The target is a LysR family transcriptional regulator from Vibrio.

Target sequence: MERHSLDDLLLFVSVARYQSLTQASERLNVPLATLSRKLKRLETNLNCRLFNRSAHHFALTNDGEKYYQLCEPLLLSLNNVTSRIATERQSLSGTSKYQRQLT

Starting nanobody (VHH), numbered sequentially along the chain: DVQLVESGGGLVQAGGSLGLSCAASGTIYKYNTMGWYRQAPGKQREMVATSSSTGRTNYADSAKGRFTISRDNAKNTVYLQMNSLKPEDTAVYYCNYIIGGWDGPDENYWGQGTQVTVSS

Modelled complex:
Amino acid sequence: MERHSLDDLLLFVSVARYQSLTQASERLNVPLATLSRKLKRLETNLNCRLFNRSAHHFALTNDGEKYYQLCEPLLLSLNNVTSRIATERQSLSGTSKYQRQLT
Amino acid sequence: DVQLVESGGGLVQAGGSLGLSCAASGTIYKYNTMGWYRQAPGKQREMVATSSSTGRTNYADSAKGRFTISRDNAKNTVYLQMNSLKPEDTAVYYCNYIIGGWDGPDENYWGQGTQVTVSS
Repeated sequence: MERHSLDDLLLFVSVARYQSLTQASERLNVPLATLSRKLKRLETNLNCRLFNRSAHHFALTNDGEKYYQLCEPLLLSLNNVTSRIATERQSLSGTSKYQRQLT
Repeated sequence: DVQLVESGGGLVQAGGSLGLSCAASGTIYKYNTMGWYRQAPGKQREMVATSSSTGRTNYADSAKGRFTISRDNAKNTVYLQMNSLKPEDTAVYYCNYIIGGWDGPDENYWGQGTQVTVSS
């Protein structure tokens, strides 16, 4: 899977969690048009429709619901790992500062 | 259009519990977010808790650990269980129903509100 495809997948999960393109755009600080374009790119790359755009309101396709259910827990797990790495990096940074003072 | 009917408000002593419900009717959309907002006299309306049809919940800091939102999608009904109530929880509680748009703003529907009064 291409690296930019993974970024677009994160955007998809976020939009599906908010059930609103506008709310997702505001929360993620991503312009609405940019968000829409990246989601269309994801669908093209996957050769799969995730959103029902013929509806006036936000709607997922059956595939969209399936992929949301599969991807959301994986992305939550990844966020937990990155938070642990950030915490460990802060500890190592403190240790390095202390060692420089001793030398 | 979506119509919302709240129920369950009333008078309760501090430390007590109260359950609110809100039934949605009319044109029901599969992808929606329902929730509870409240407004005390002289204050702005504030979010208390929300629950989306895709399973996302959100709580105001003042509600965390004391309030629980749940929903019954078959009945298009959202519930708010309020425990360990405090006098500062006294407000009119409003049910909210949100439908997300693609190229336009979200659509918001509001109930008439139900009074919750917590005596000291």

All structures and outcomes below are computed predictions, with no affinity measurements behind them.

## Variant 1: Y29S/D106M

Y29S/D106M is far inferior by the score to the starting design, which remains the parent sequence. In the parent, Y29 in CDR1 rests against target H57, and D106 in CDR3 hydrogen-bonds to target S20 and Q23. Serine lacks the ring for the first job and methionine lacks the carboxylate for the second. Either loss could matter, but the variant cannot be placed reliably on the target, so its contacts are unknown.

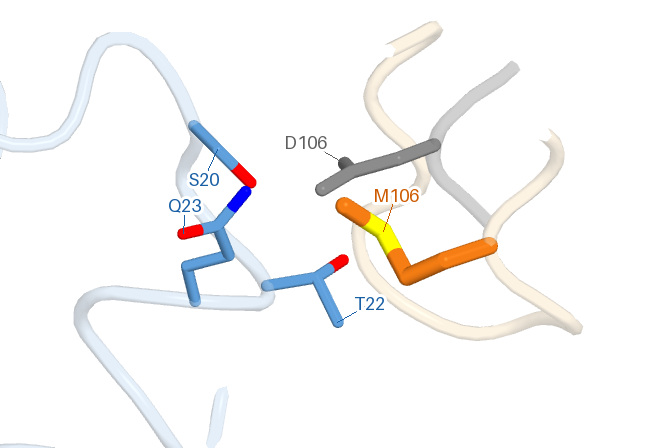
D106M is overlaid on the parent's pose, with the old side chain in gray, the new one in orange, and target S20, T22 and Q23 in blue. In every panel, a dashed line is a polar contact in that particular model; the discussion ignores those that don't recur across predictions.

## Variant 2: Y29D/G101W

The score also rates Y29D/G101W as far inferior, and no dependable binding geometry emerges. The ring against target H57 is removed again, while CDR3's G101, which only grazes target L21, H56 and F58, acquires a bulky indole. Lost packing and crowding are both plausible, and the pair does not separate them.

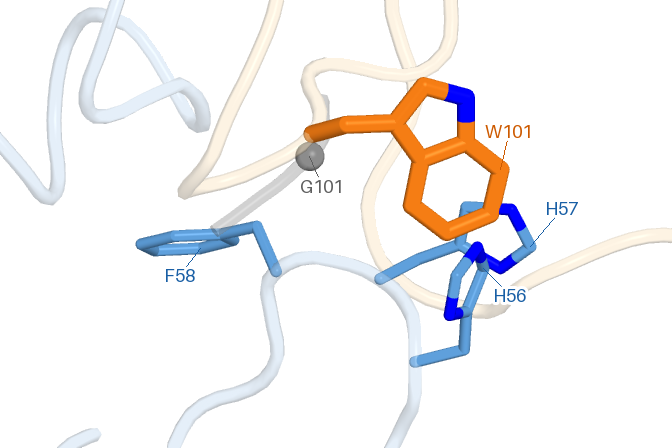
G101W is superimposed on the parent's pose beside target H56, H57 and F58.

## Variant 3: Y31W

Y31W is superior by the score and becomes the parent sequence. The CDR1 tyrosine lies against target Q19, F58, A59 and L60 and hydrogen-bonds to E65. Tryptophan gives up that bond and the Q19 contact, covering target F58, A59, L60 and E65. Its broader ring may suit this partly hydrophobic patch.

Other contacts shift too. Binder Y29 gains a hydrogen bond to the target F58 backbone, and the binder G101 backbone gains one to target S20. Binder W102 trades its bond to the target H57 backbone for a main-chain pairing with H56.

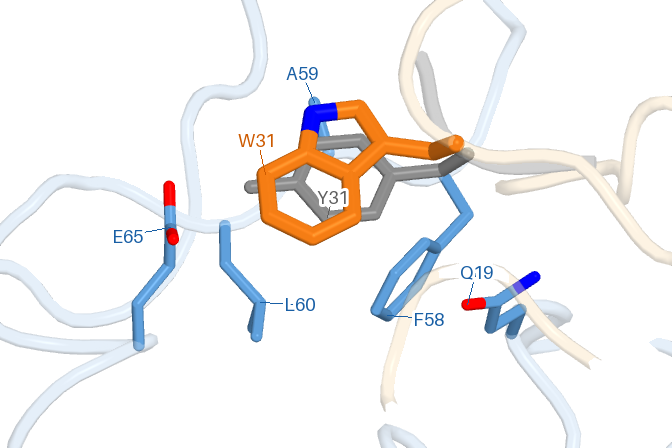
Y31W is shown with target Q19, F58, A59, L60 and E65.

## Variant 4: I98R

I98R is inferior by a wide margin and is dropped. I98 in CDR3 has no persistent target contact, and the variant's placement is uncertain, so contacts do not explain the result. One possibility is that isoleucine supports the loop's shape in a way that a long, charged side chain cannot.

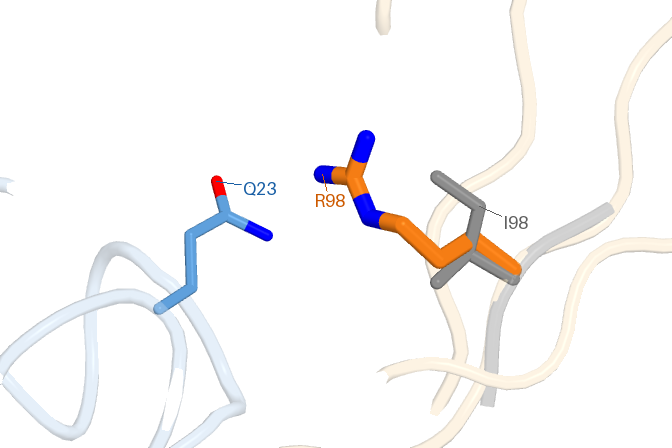
I98R is overlaid on the parent's pose, with target Q23 drawn.

## Variant 5: G101D

With G101D, the design is far inferior by the score, so the parent stands. The binder's G101 backbone hydrogen-bonds to target S20 and L21, whereas aspartate only brushes the surrounding surface. Binder Y29, S53 and W102 also lose bonds to target F58, Q19 and H56, respectively, although W102 recovers its bond to the H57 backbone. Aspartate appears to unsettle the fit well beyond its own position.

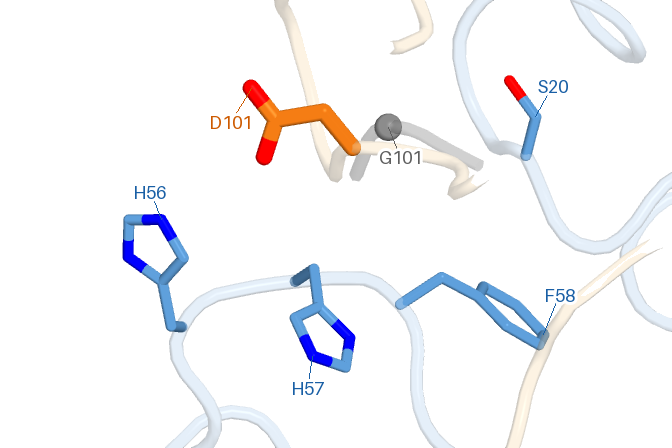
G101D appears among target S20, H56, H57 and F58.

## Variant 6: T33R

T33R is about level with the parent sequence by the score and is not kept. This CDR1 position exchanges a hydrogen bond to target Q19 for one to the Y18 backbone. Binder W102 gains contacts with target A55, H57 and A59, while binder S53 and T54 lose backbone bonds to target Q19, and T54 loses its bond to A16. The gains and losses may simply cancel.

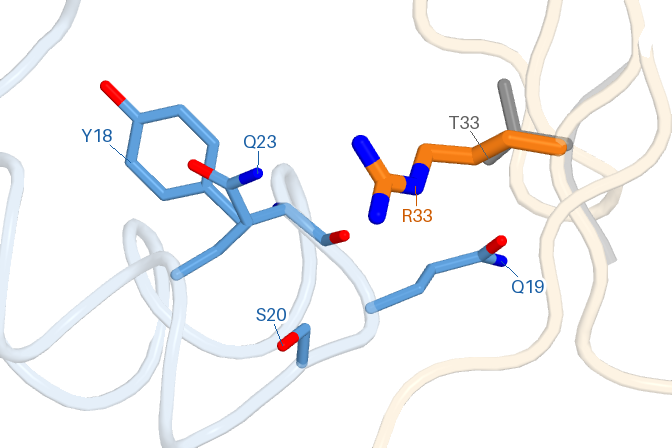
T33R is shown near target Y18, Q19, S20 and Q23.

## Variant 7: N32R/S53G

N32R/S53G proves far inferior by the score and is discarded. In the parent, N32 in CDR1 hydrogen-bonds to target Q19 through its backbone, and S53 in CDR2 does so through both backbone and side chain. Added bulk at one position or a missing hydroxyl at the other could disrupt this network, but the modelled complex is too uncertain to tell.

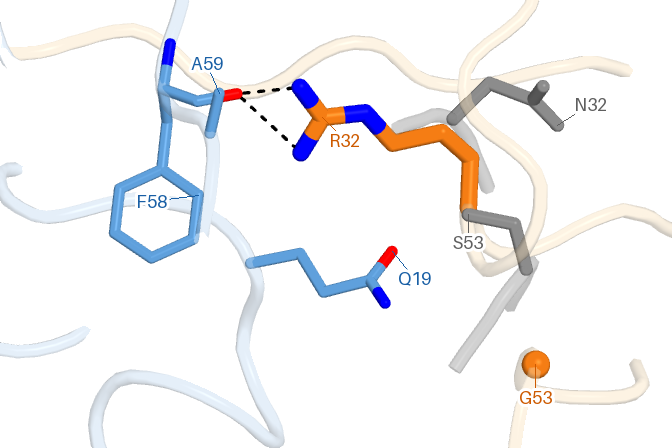
N32R/S53G is shown with target Q19, F58 and A59.

## Variant 8: S52R

By the score, S52R is far inferior, and serine stays. S52 in CDR2 makes only glancing contact with target Q19, and the variant has no trustworthy placement. A light contact does not imply spare room: arginine may crowd the neighbouring binder residues that hold Q19.

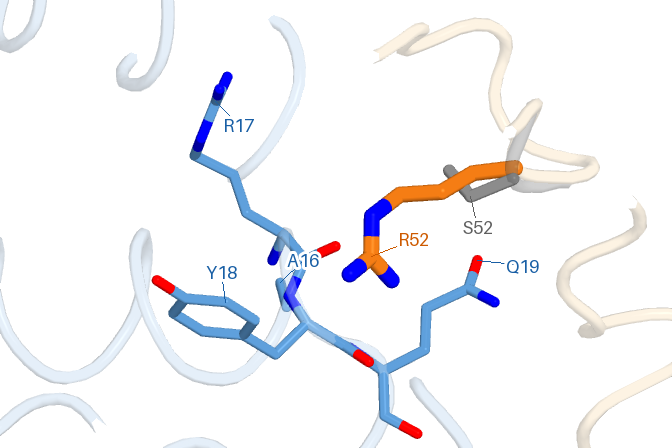
S52R is laid over the parent's pose near target A16, R17, Y18 and Q19.

## Variant 9: T54D/D103E

T54D/D103E roughly ties by the score, leaving the parent sequence unchanged. T54 in CDR2 hydrogen-bonds to target A16 and Q19 and sits against Q19 and Y68; aspartate instead bonds just to Y68. In CDR3, D103 contacts target H56, while the longer glutamate bonds to target S36. Other bonds to target Q19 and S20 disappear, and binder W31 picks up packing against Q19. The new contacts may offset the lost ones.

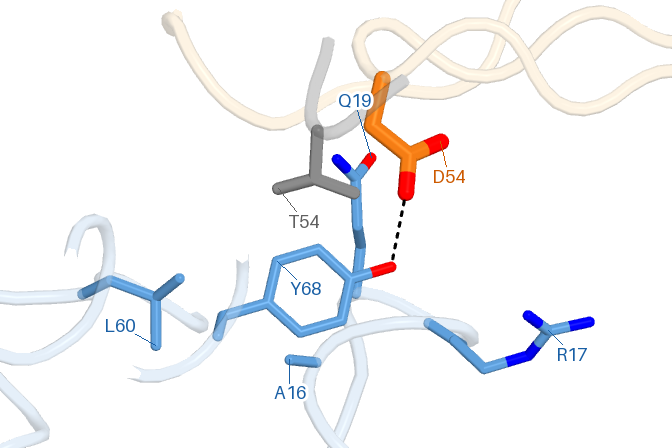
T54D is drawn with target A16, R17, Q19, L60 and Y68.

## Variant 10: S52G/G101D

The S52G/G101D pair is inferior by the score and is not carried forward. Binder position 52 skims target Q19 with either residue. D101 again lacks glycine's backbone bonds to target S20 and L21. Binder W102 and D103 lose bonds to target H56, and binder Y29 loses its bond to F58, though W102 gains others to target A55 and H57. Given variant 5, aspartate is the likelier cause.

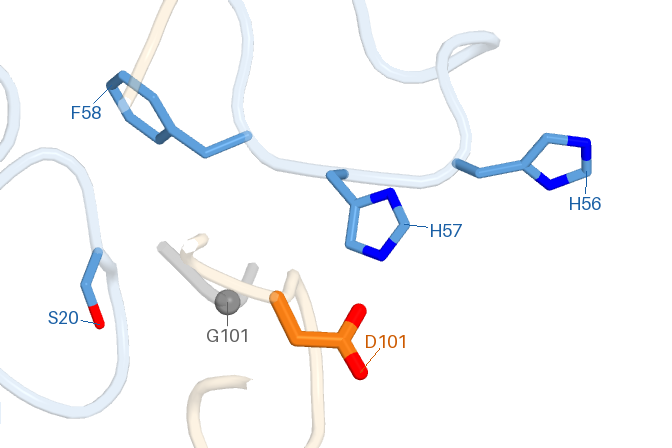
The G101D replacement of this pair is shown with target S20, H56, H57 and F58.

## Variant 11: T54N

T54N comes out superior by the score and joins Y31W in the parent sequence. Asparagine keeps the hydrogen bond to the target A16 backbone and adds one to the R17 backbone. It retains the main-chain bond and packing with target Q19, but gives up threonine's side-chain bond to Q19 and its contact with Y68.

An amide can donate hydrogen bonds to exposed carbonyls at a helix end, which may explain the benefit. Elsewhere, binder W31 gains packing against target Q19, while binder T33, S53 and G101 lose bonds, so the improvement is not simply a matter of more hydrogen bonds.

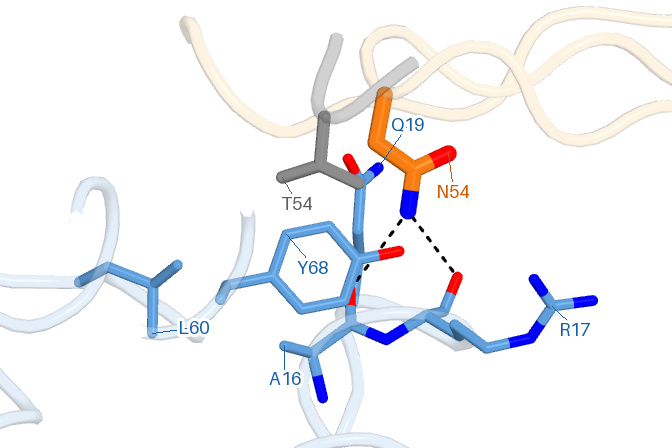
T54N is shown beside target A16, R17, Q19, L60 and Y68.

## Variant 12: G100Y

The score places G100Y far inferior to the parent, which is retained. G100 in CDR3 pairs backbone to backbone with target F58. Such a close approach probably leaves little space for a tyrosine ring, although there is no reliable model of the variant complex to confirm a clash.

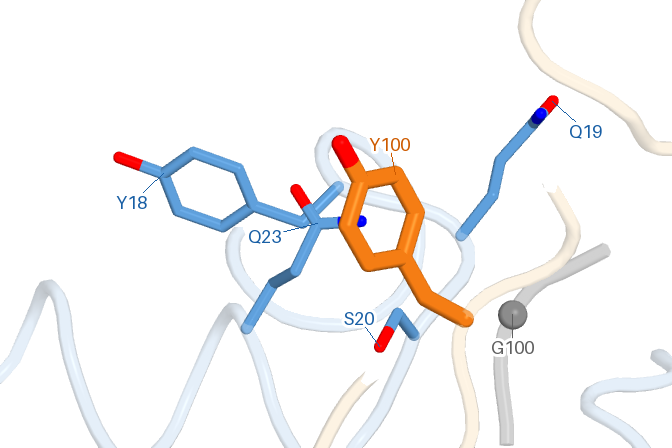
G100Y is superimposed on the parent's pose with target Y18, Q19, S20 and Q23.

## Variant 13: I99F/G104N

I99F/G104N is greatly inferior by the score, and neither CDR3 replacement is kept. In the parent, I99 leans on target H57 and the G104 backbone hydrogen-bonds to target T22. Phenylalanine might fit poorly, or asparagine might restrict a turn that glycine permits. With no convincing placement for the variant, the cause stays open.

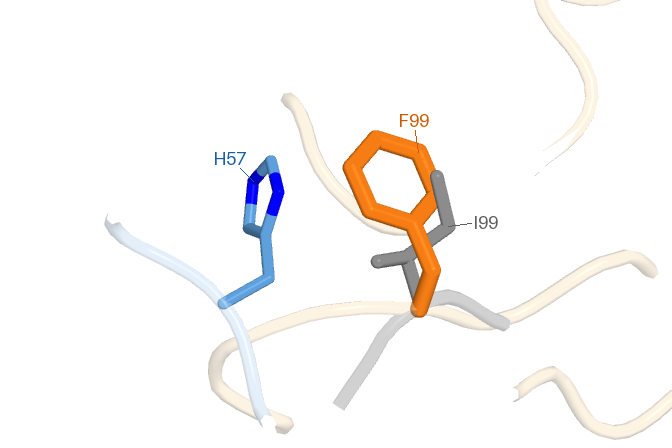
I99F is overlaid on the parent's pose next to target H57.

## Variant 14: E107Q

E107Q leaves the score essentially unchanged and is not adopted. The CDR3 glutamate hydrogen-bonds to and rests against target H57, whereas glutamine makes no lasting contact. Binder T33 and G101 gain bonds to target Q19 and T22, respectively, and binder W102 loses its pairing with target H56. The glutamate's contact seems either dispensable or readily compensated.

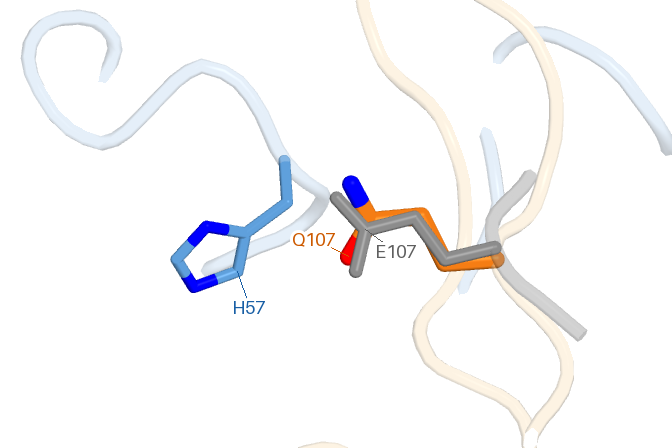
E107Q is shown with target H57.

## Variant 15: N32S

N32S is comparable to the parent sequence by the score, so asparagine stays. This CDR1 position hydrogen-bonds to target Q19 through its backbone both before and after, which probably explains why a smaller side chain is tolerated. A new main-chain bond between binder G101 and target T22 brings no evident advantage.

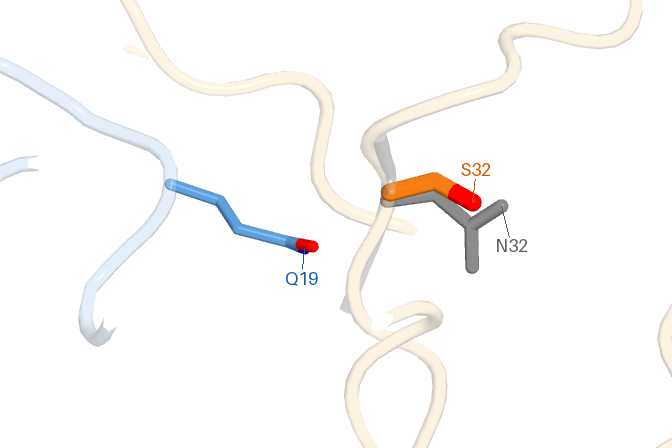
N32S is drawn beside target Q19.

## Variant 16: K30S

K30S is far inferior by the score and is set aside. K30 in CDR1 forms a salt bridge with target E65, while the short, neutral serine finds no steady partner. No other contact changes, which points fairly directly to this charge pair as important for predicted binding.

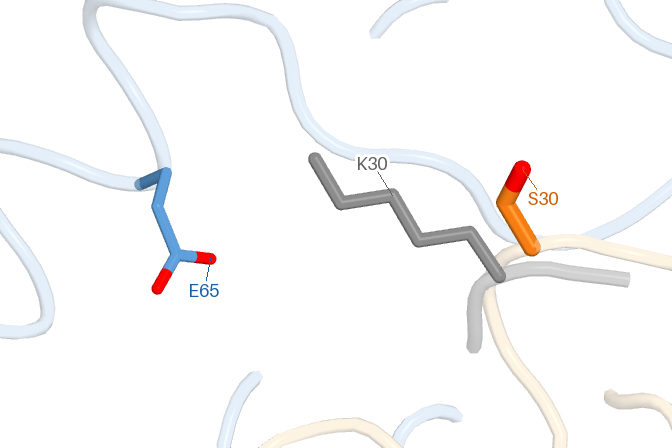
K30S is shown with target E65.

## Variant 17: G100D

G100D yields a far inferior design by the score, and glycine remains. As with tyrosine, the variant cannot be positioned with confidence. Since two very different side chains both fare badly, the main-chain bond from binder G100 to target F58 likely depends on glycine's small size or backbone freedom.

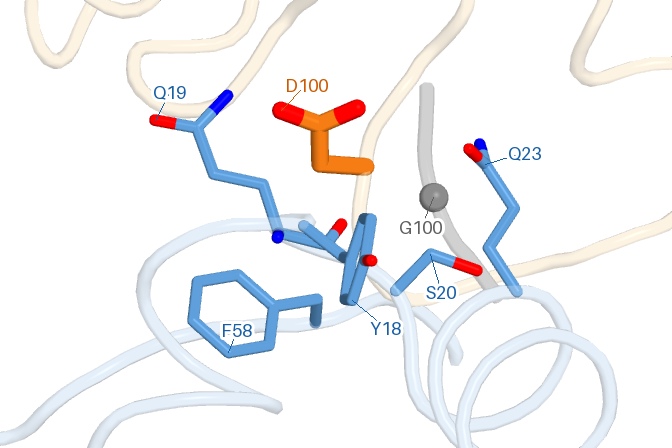
G100D is laid over the parent's pose among target Y18, Q19, S20, Q23 and F58.

## Variant 18: W31Y/G101R

W31Y/G101R is superior by the score and becomes the parent sequence, with N54 retained. The restored tyrosine keeps the packing against target Q19, F58, A59 and L60, and adds packing and a hydrogen bond with E65. R101 loses glycine's backbone bond to target L21 and only grazes H56, H57 and F58. Its binder neighbour W102 leaves target L21, settles against H56 and gains bonds to the N52 and H57 backbones.

Arginine may help indirectly by repositioning CDR3. However, tryptophan beats tyrosine at position 31 in an earlier background and G101R is not tested alone, so the gain belongs to the pair.

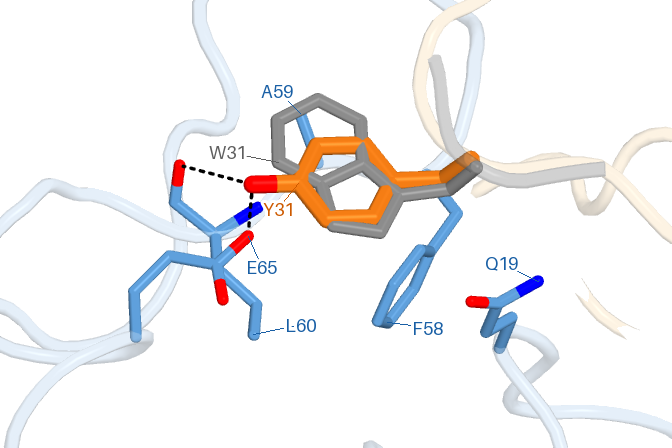
W31Y is shown against target Q19, F58, A59, L60 and E65.

## Variant 19: N54W

By the score, N54W is inferior, and the parent keeps asparagine. The CDR2 hydrogen bonds to target A16, R17 and Q19 give way to packing against target L60, E65 and Y68. Binder R101 gains contacts with target H56, and binder W102 bonds to the target A55 backbone. These additions apparently do not repay the loss of the polar contacts at the helix end.

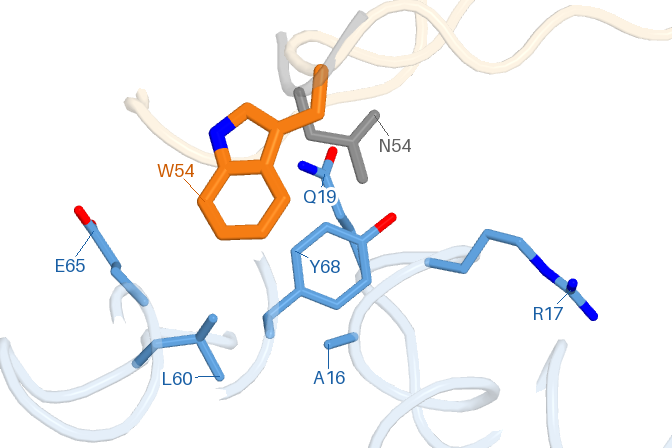
N54W appears with target A16, R17, Q19, L60, E65 and Y68.

## The resulting design and what the target favors

The best design is variant 18, which differs from the start by T54N/G101R, since position 31 returns to tyrosine. It is far superior to the start by the score, and its interface is predicted with moderate confidence.

Final sequence: DVQLVESGGGLVQAGGSLGLSCAASGTIYKYNTMGWYRQAPGKQREMVATSSSNGRTNYADSAKGRFTISRDNAKNTVYLQMNSLKPEDTAVYYCNYIIGRWDGPDENYWGQGTQVTVSS

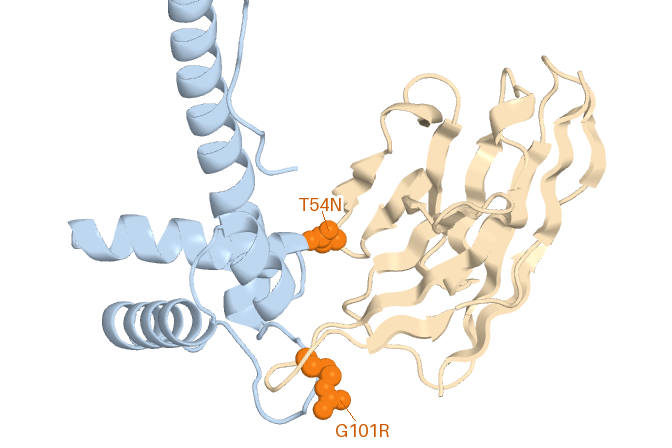
The whole final complex shows the target in pale blue and the binder in pale orange, with the T54N/G101R side chains as orange spheres.

In CDR1, the predictions favor a positive K30 opposite target E65 and an aromatic residue at position 31 over target F58, A59 and L60, with tyrosine or tryptophan preferred according to context. Target Q19 is held by binder N32, S53 and N54. At position 54, asparagine's bonds to the target A16 and R17 backbones appear to serve better than a large ring.

In CDR3, they favor glycine at position 100 against the target F58 backbone, with binder W102 lying along the target loop from F51 to F58. Binder Y29 and I99 cover target H57, and binder G104 and D106 hydrogen-bond to the target's S20 to Q23 stretch. These are sensible to keep, although they are only tested in paired replacements. Binder position 101 accepts arginine alongside Y31, and T33R, N32S and E107Q are each about neutral.

The predictions disfavor removing the binder's K30 salt bridge, replacing G100, putting aspartate at position 101, and introducing arginine at position 52 or 98, even though those two positions make little or no contact with the target.